User: The target is alpha-ribazole phosphatase from Bacteroidota, possibly one domain of it, and the binder is a nanobody.

Target sequence: MEIYLVRHTETVCEKGICYGQADVQIKPNYLSIFESIKNQIPKGAIVYSSSLKRCTILANYISSENYKTDSRLMEMNFGDWELKKWNDISLETMNPWMQDFVNVSVPNGESFIQLHKRVVSFLNDLKQSNSSNPVVIITHAGVIRSVLCQIYNLPLQDAFQYKVDFGEVKKIKL

Starting nanobody: QVQLVESGGGLVQPGRSLRLSCAASGYKIHAYNMAWYRQAPGKQRELVASIIIYEFGFYADSVKGRFTISRDNGKNTVYLQMNSLKPEDTAVYYCNVIGRDYWGQGTQVTVSS

Structure prediction before any mutation:
Amino acid sequence: MEIYLVRHTETVCEKGICYGQADVQIKPNYLSIFESIKNQIPKGAIVYSSSLKRCTILANYISSENYKTDSRLMEMNFGDWELKKWNDISLETMNPWMQDFVNVSVPNGESFIQLHKRVVSFLNDLKQSNSSNPVVIITHAGVIRSVLCQIYNLPLQDAFQYKVDFGEVKKIKL
Amino acid sequence: QVQLVESGGGLVQPGRSLRLSCAASGYKIHAYNMAWYRQAPGKQRELVASIIIYEFGFYADSVKGRFTISRDNGKNTVYLQMNSLKPEDTAVYYCNVIGRDYWGQGTQVTVSS
Repeated sequence: MEIYLVRHTETVCEKGICYGQADVQIKPNYLSIFESIKNQIPKGAIVYSSSLKRCTILANYISSENYKTDSRLMEMNFGDWELKKWNDISLETMNPWMQDFVNVSVPNGESFIQLHKRVVSFLNDLKQSNSSNPVVIITHAGVIRSVLCQIYNLPLQDAFQYKVDFGEVKKIKL
Repeated sequence: QVQLVESGGGLVQPGRSLRLSCAASGYKIHAYNMAWYRQAPGKQRELVASIIIYEFGFYADSVKGRFTISRDNGKNTVYLQMNSLKPEDTAVYYCNVIGRDYWGQGTQVTVSS
């Protein structure tokens, strides 16, 4: 199964703001970027998207409103840290997470392994669908890193070796 | 083989600045949380500063506003800019990959009049 992983375009959030599942908007003047992304996508592809607006706006453009949302494709839930400046988060709450971001959950949020489990659940359902068409997944950097770890058998602790830029299209096989 | 090599230490007068470097090999530092620790004579090693995978720095209260952690991914090097140095900053400074037991040899910083 041929899969195209697409990260949403740049958001309106200022540098140094933590966000994951907070439903933030993308920067204006995105149409030329959307067209460039669309040109990298095979025609007739089945489109899946995160349910967050920064992803669904791109999915709608690419698929002419013919796409499926799935909440398992949402970014990490940063819980109590959402929309705070990183600088305003106490080192005391940060320390355990910095030691082991895979297994330690953000307060009232997720750990990276919890994100990974829901992403793998989605991939298993996708694999069972046995699609003959290419698949496009419009999602977030954390989800893309999780998918790449699964496909290439990389330990989750090493997931940030994968660089994932805004608007990047990455082709993989499932 | 992961190697971390600290440099830039020395003897300086109070109020002066130093810039420590931690050159890494066999390891892509941008993919991991990185830290500077220090150990003063007769004391336990303490966290000084860390830089997370989202490129943001955190600091111990004793150095906040004076020290700045940064990294240059092209040079695979982590830096600690130490301004307004005080005698209590005297220690061996160590670079570390957080969550992994990789340490350098350390670099001595001595702040004395």

Where do they meet?

Expert: The site spans target helices and loops, with hydrophobic Trp86, Trp97, Met98 and Phe160 alongside polar Gln99, Asp158 and Gln161. Every structure and every verdict on binding here is predicted, not measured. Numbering runs sequentially along each chain, without an antibody scheme. Each design is built on and compared with the best so far, the reference.

User: What does A31L+I53V+Y59K+G99P do?

Expert: In the binder's CDR1 loop, Ala31 rests against target Phe160 and Gln161, while CDR2's Ile53 meets target Trp97, Phe101 and Phe160. Binder Tyr59 and Gly99 make only glancing contact. The design ranks worse. Leu31 keeps only Gln161 and Val53 only Phe160, so reduced packing against aromatic rings may contribute.

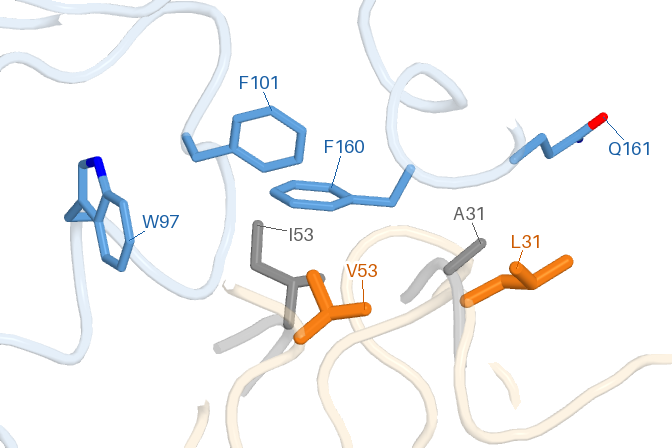
A31L+I53V near target Trp97, Phe101, Phe160 and Gln161, with old side chains gray, new ones orange and target residues blue. Here and below, any dashes link polar atoms that lie close in one sampled model; some don't hold up in repeat predictions, and the text doesn't count them.

User: And A31G+F56Y?

Expert: Ala31 gives up its methyl, and CDR2's Phe56 starts out against target Trp86 and Asn87. This design ranks better and becomes the reference. Tyr56 keeps Trp86 and hydrogen-bonds to the backbone of target Gly16, while Gly31 hardly reaches the target. The added hydroxyl may help, but neither replacement is tested alone.

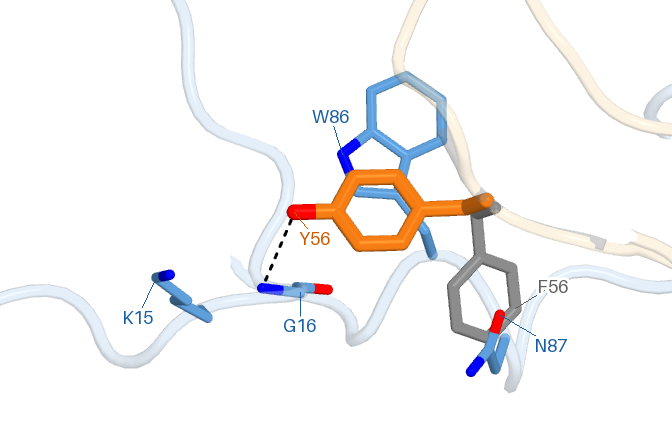
F56Y beside target Gly16, Trp86 and Asn87.

User: What about G31K+F58K?

Expert: Gly31 grazes target Phe160 and Gln161, and CDR2's Phe58 lies against target Trp86, Ile89 and Met94. The result is a far poorer predicted binder. No reliable pose emerges, so new contacts are unknown, though a charged lysine plausibly suits that hydrophobic patch badly.

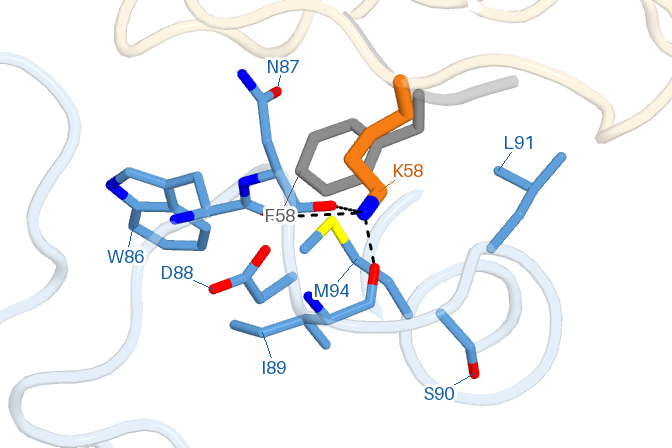
F58K with target Trp86, Ile89 and Met94.

User: How does Y56F+I98R fare?

Expert: Tyr56 bonds to target Gly16, and CDR3's Ile98 contacts target Met98 and Gln99. The ranking is about the same, so the reference stays. Phe56 retains its packing without the hydrogen bond, while Arg98 adds bonds to target Asn95 and Gln99. These changes may cancel, or both may matter little.

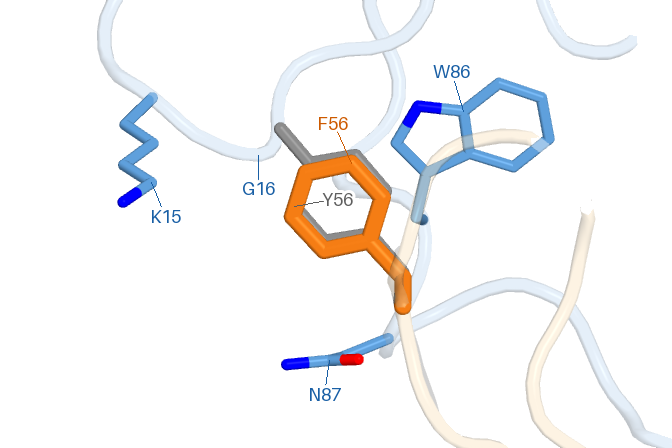
Y56F near target Gly16 and Trp86.

User: What happens with I98P+G99I?

Expert: Ile98 sits against target Met98 and Gln99, and the backbone of neighbouring Gly99 bonds to that glutamine. By the model, this design is more likely to bind, and it becomes the reference. Pro98 keeps both partners, and Ile99 reaches target Asp100, Phe101 and Gln157. In the binder's framework, Tyr37 gains a hydrogen bond to target Gln99, and Leu47 meets target Asn95 and Met98. Proline may stiffen the loop while isoleucine fills unused space.

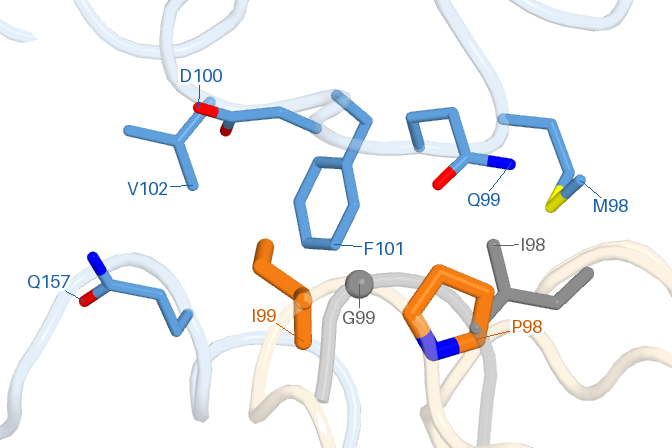
I98P+G99I among target Met98, Gln99, Asp100, Phe101 and Gln157.

User: And H30F+Y32K+Y54D+Y59I?

Expert: In CDR1, His30 touches target Gln161, and Tyr32 bonds to target Asp158 and Gln161. In CDR2, Tyr54 nestles among target Phe78, Trp86, Trp97 and Phe160, while Tyr59 brushes target Leu91. The design ranks far worse and cannot be placed confidently. Putting a charged aspartate in an aromatic pocket is a likely cost, though the other replacements may share the blame.

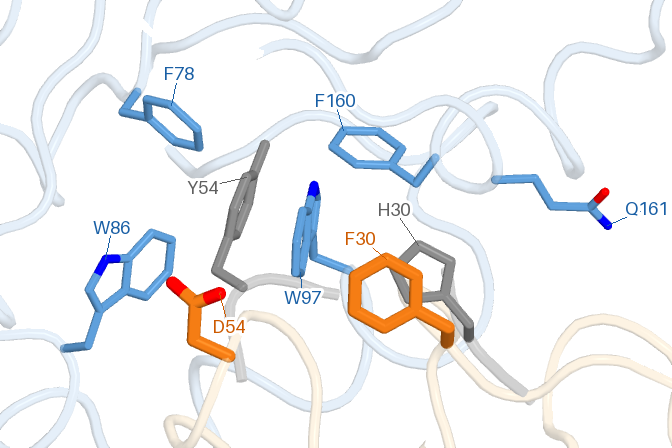
H30F+Y54D laid onto the reference pose, with target Phe78, Trp86, Trp97, Phe160 and Gln161.

User: What of I29V+G31A+E55G+R100Y?

Expert: Binder Ile29 and Glu55 have no consistent target contact, Gly31 has little, and CDR3's Arg100 forms a salt bridge with target Asp158. This is a better predicted binder, and all four replacements enter the reference. Ala31 regains its packing against target Phe160 and Gln161. Tyr100 hydrogen-bonds to Asp158 and leans on target Gln157. A closer fit may explain the gain, although Val29 and Gly55, still without steady contacts, could affect loop shape.

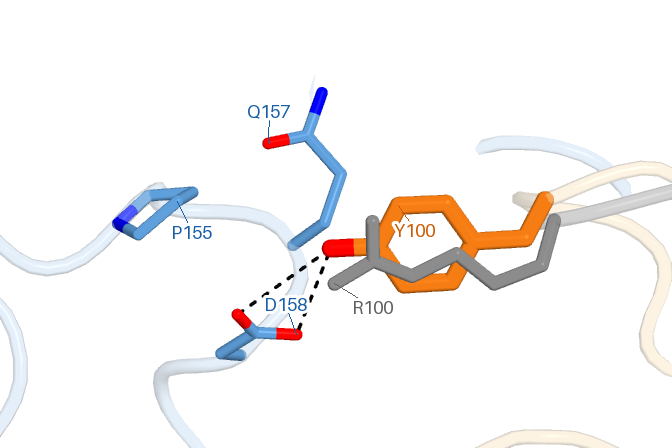
R100Y beside target Pro155, Gln157 and Asp158.

User: What does I52P+Y54L give?

Expert: CDR2's Ile52 contacts target Trp86, Met94, Trp97 and Met98, and Tyr54 occupies the aromatic pocket. The model finds binding far less likely. Pro52 keeps only Met98, Leu54 only Trp86, and binder Tyr56 loses its hydrogen bond. The smaller side chains probably leave the hydrophobic centre underfilled.

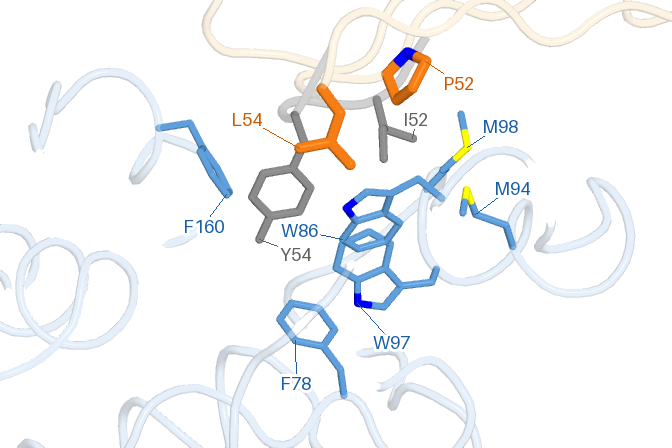
I52P+Y54L among target Phe78, Trp86, Met94, Trp97, Met98 and Phe160.

User: How about A31I+Y56K+G57E+Y59L?

Expert: Ala31 meets target Phe160 and Gln161, and Tyr56 meets target Gly16 and Trp86. Gly57 and Tyr59 skim target Asn87 and Leu91, respectively. It ranks far worse. Lys56 holds only Trp86, and binder Tyr32 loses its bond to Gln161, while the other replaced positions keep their partners. The lost bonds may contribute, as may losing a flexible glycine.

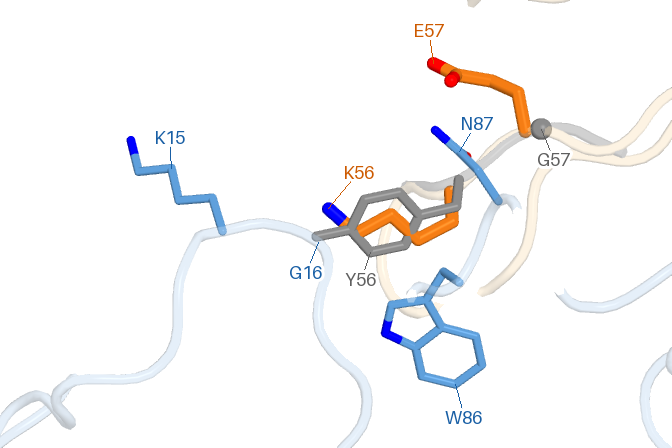
Y56K+G57E near target Gly16, Trp86 and Asn87.

User: And A31V+Y54L+G57H+I99V?

Expert: Ala31 and Gly57 sit as just described, Tyr54 fills the pocket, and Ile99 spans target Asp100, Phe101 and Gln157. This is a much poorer predicted binder. Val31 and His57 keep the same partners, but Leu54 reaches only target Trp86 and Val99 only Gln157. Thinner packing in both CDR2 and CDR3 is the likely cause.

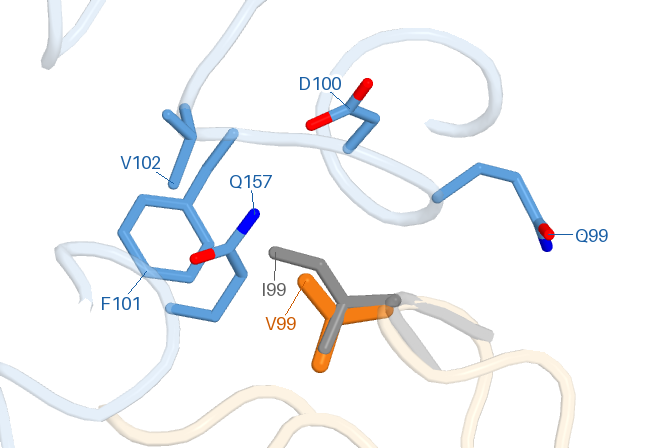
I99V with target Asp100, Phe101 and Gln157.

User: What comes of H30K+A31V+Y32R+F58Y?

Expert: His30 grazes target Phe160, Ala31 lies against it, and Tyr32 bonds to target Asp158 and Gln161. Phe58 covers target Trp86, Ile89, Leu91 and Met94. The design ranks far worse. Arg32 forms a salt bridge with Asp158, Lys30 meets Gln161, and Tyr58 bonds to the backbones of Ile89 and Leu91. However, Val31 leaves Phe160, and binder Ser50 and Pro98 lose target Met98. The new polar contacts apparently cannot offset the disturbed fit.

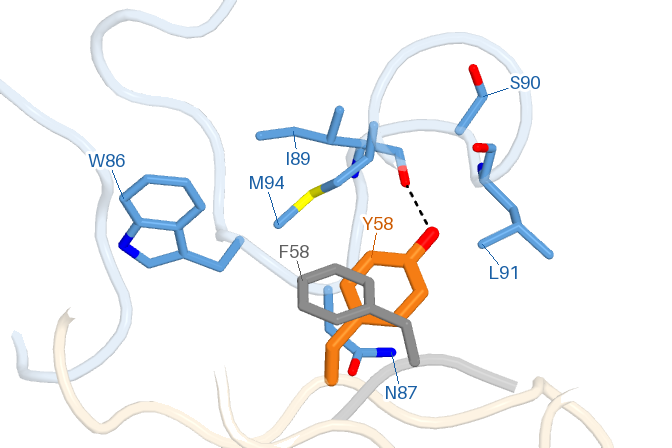
F58Y beside target Trp86, Ile89, Leu91 and Met94.

User: What about Y56K+P98L?

Expert: Tyr56 contacts target Gly16 and Trp86, and Pro98 contacts target Met98 and Gln99. Binding is far less likely, by the model. Lys56 loses Gly16, while Leu98 keeps proline's partners. A positive charge near target Lys15 may be unfavorable, and CDR3 may miss proline's rigidity.

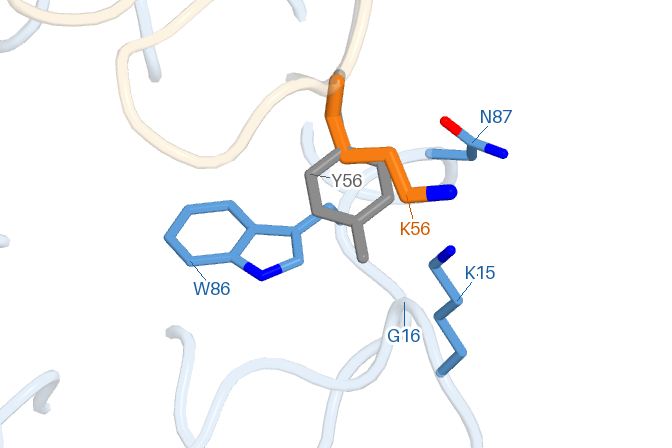
Y56K near target Lys15, Gly16 and Trp86.

User: And S50N+G57V?

Expert: In CDR2, Ser50 rests on target Met98 and Gly57 brushes target Asn87. This one ranks worse. Both replacements keep those contacts, though binder Leu47 loses target Asn95. The contacts explain little here.

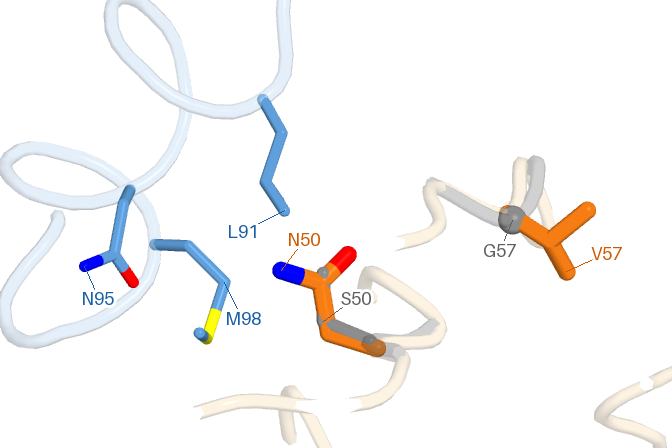
S50N+G57V with target Leu91, Asn95 and Met98.

User: How does G57Y+I99Y do?

Expert: Gly57 lies at the fringe by target Asn87, and Ile99 meets target Asp100, Phe101 and Gln157. The pair makes a far poorer predicted binder. Tyr57 gains no contact, and Tyr99 trades Phe101 for target Val102. The ring may fit less well than isoleucine, or CDR2 may need its glycine.

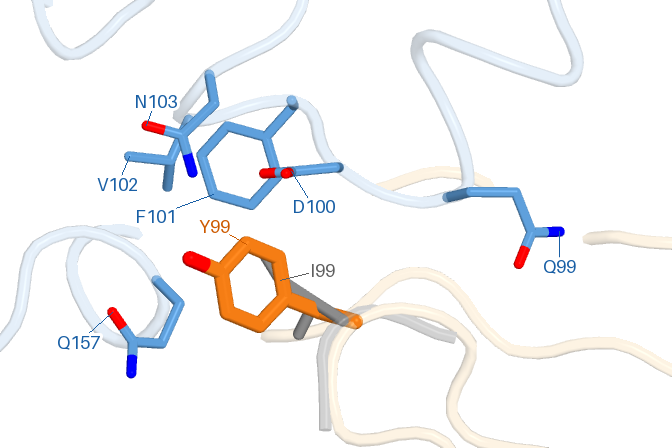
I99Y among target Asp100, Phe101, Val102 and Gln157.

User: What does A35V+Y100R do?

Expert: CDR1's Ala35 scarcely reaches target Met98, while Tyr100 engages target Gln157 and Asp158. The ranking is essentially unchanged, and the reference stays. Val35 now presses against Met98 and Arg100 restores the salt bridge, but some packing elsewhere goes. Asp158 seems to accept either partner.

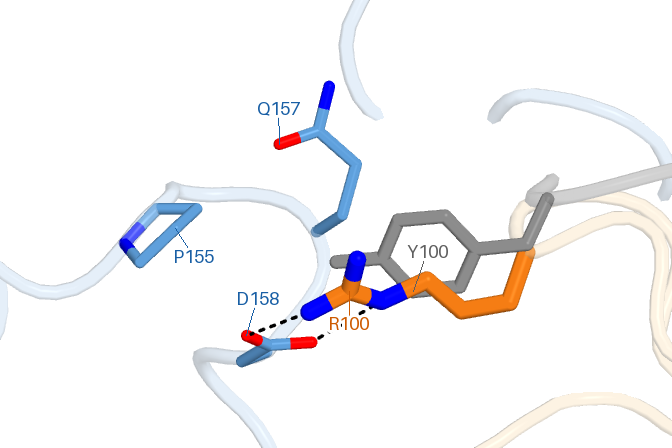
Y100R beside target Pro155, Gln157 and Asp158.

User: And S50N+P98W?

Expert: Ser50 and Pro98 both touch target Met98, and the proline also meets target Gln99. The design ranks far worse. Those contacts persist, but binder Tyr37 loses its bond to Gln99 and binder Ile99 loses target Asp100. Bulky tryptophan may displace its neighbours, although Asn50 could also contribute.

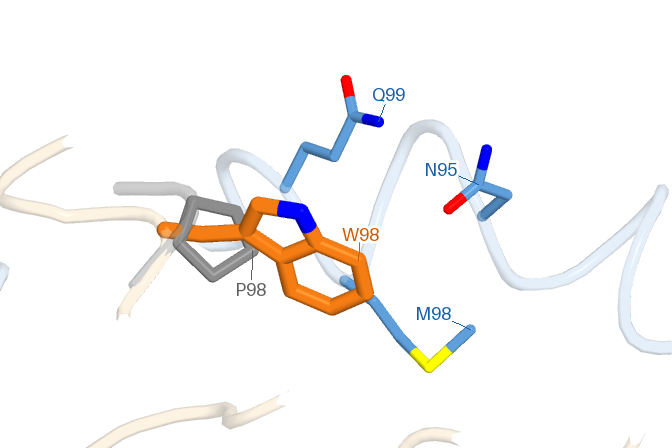
P98W near target Asn95, Met98 and Gln99.

User: What happens with S50I+Y56D?

Expert: Ser50 contacts target Met98, and Tyr56 contacts target Gly16 and Trp86. The model rates binding about equally likely, so the reference is kept. Asp56 loses Gly16 but retains Trp86 and hydrogen-bonds to target Asn87, while Ile50 stays on Met98. The new bond or the more hydrophobic isoleucine may compensate.

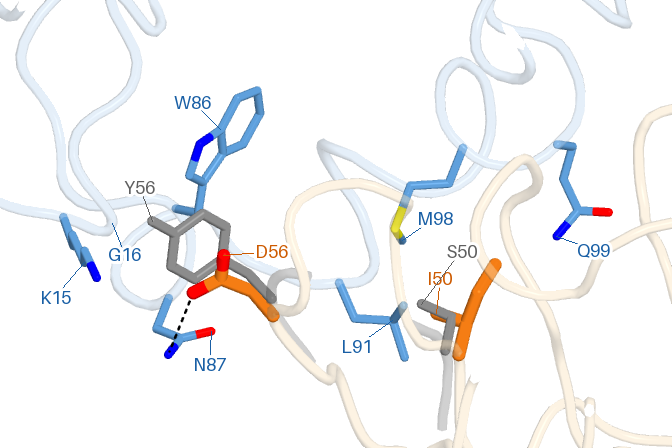
S50I+Y56D with target Gly16, Trp86, Asn87 and Met98.

User: Which design ranks best overall?

Expert: The one carrying I29V+E55G+F56Y+I98P+G99I+R100Y, with binder position 31 back at alanine. It ranks far better than the start, and its predicted interface is confident.

Final sequence: QVQLVESGGGLVQPGRSLRLSCAASGYKVHAYNMAWYRQAPGKQRELVASIIIYGYGFYADSVKGRFTISRDNGKNTVYLQMNSLKPEDTAVYYCNVPIYDYWGQGTQVTVSS

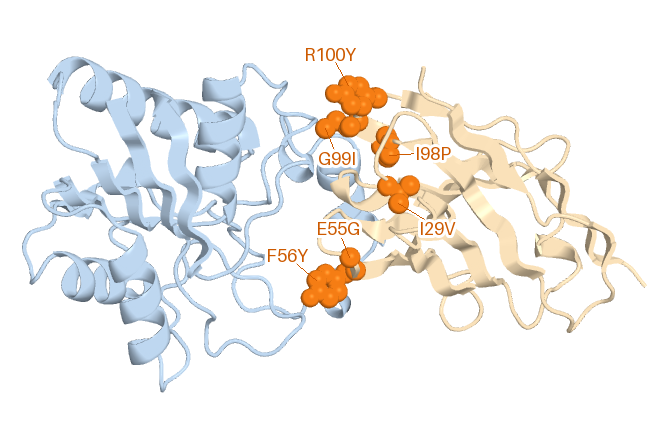
The whole final complex, with the target pale blue, the binder pale orange and side chains that differ from the start as orange spheres.

User: What does this target want from a binder?

Expert: The predictions favor a hydrophobic CDR2 core: Tyr54 in the pocket of target Phe78, Trp86, Trp97 and Phe160, supported by Ile52, Ile53 and Phe58. In CDR3, they favor compact Pro98 against target Met98 and branched Ile99 reaching target Phe101. In CDR1, they favor a small residue at 31, and Tyr32 bonding to target Asp158 and Gln161.

Other binder positions look more tolerant. Position 100 takes tyrosine or arginine, and 56 takes tyrosine, phenylalanine or aspartate in the combinations tried.

Designs rank worse when they shrink the core residues, put charge at 32, 54 or 58, place lysine at 56 or asparagine at 50, enlarge 31 beyond alanine, or replace Gly57. Since replacements always come in groups, each preference is an inference. Overall, the predictions favor preserving close packing over adding polar contacts at its expense.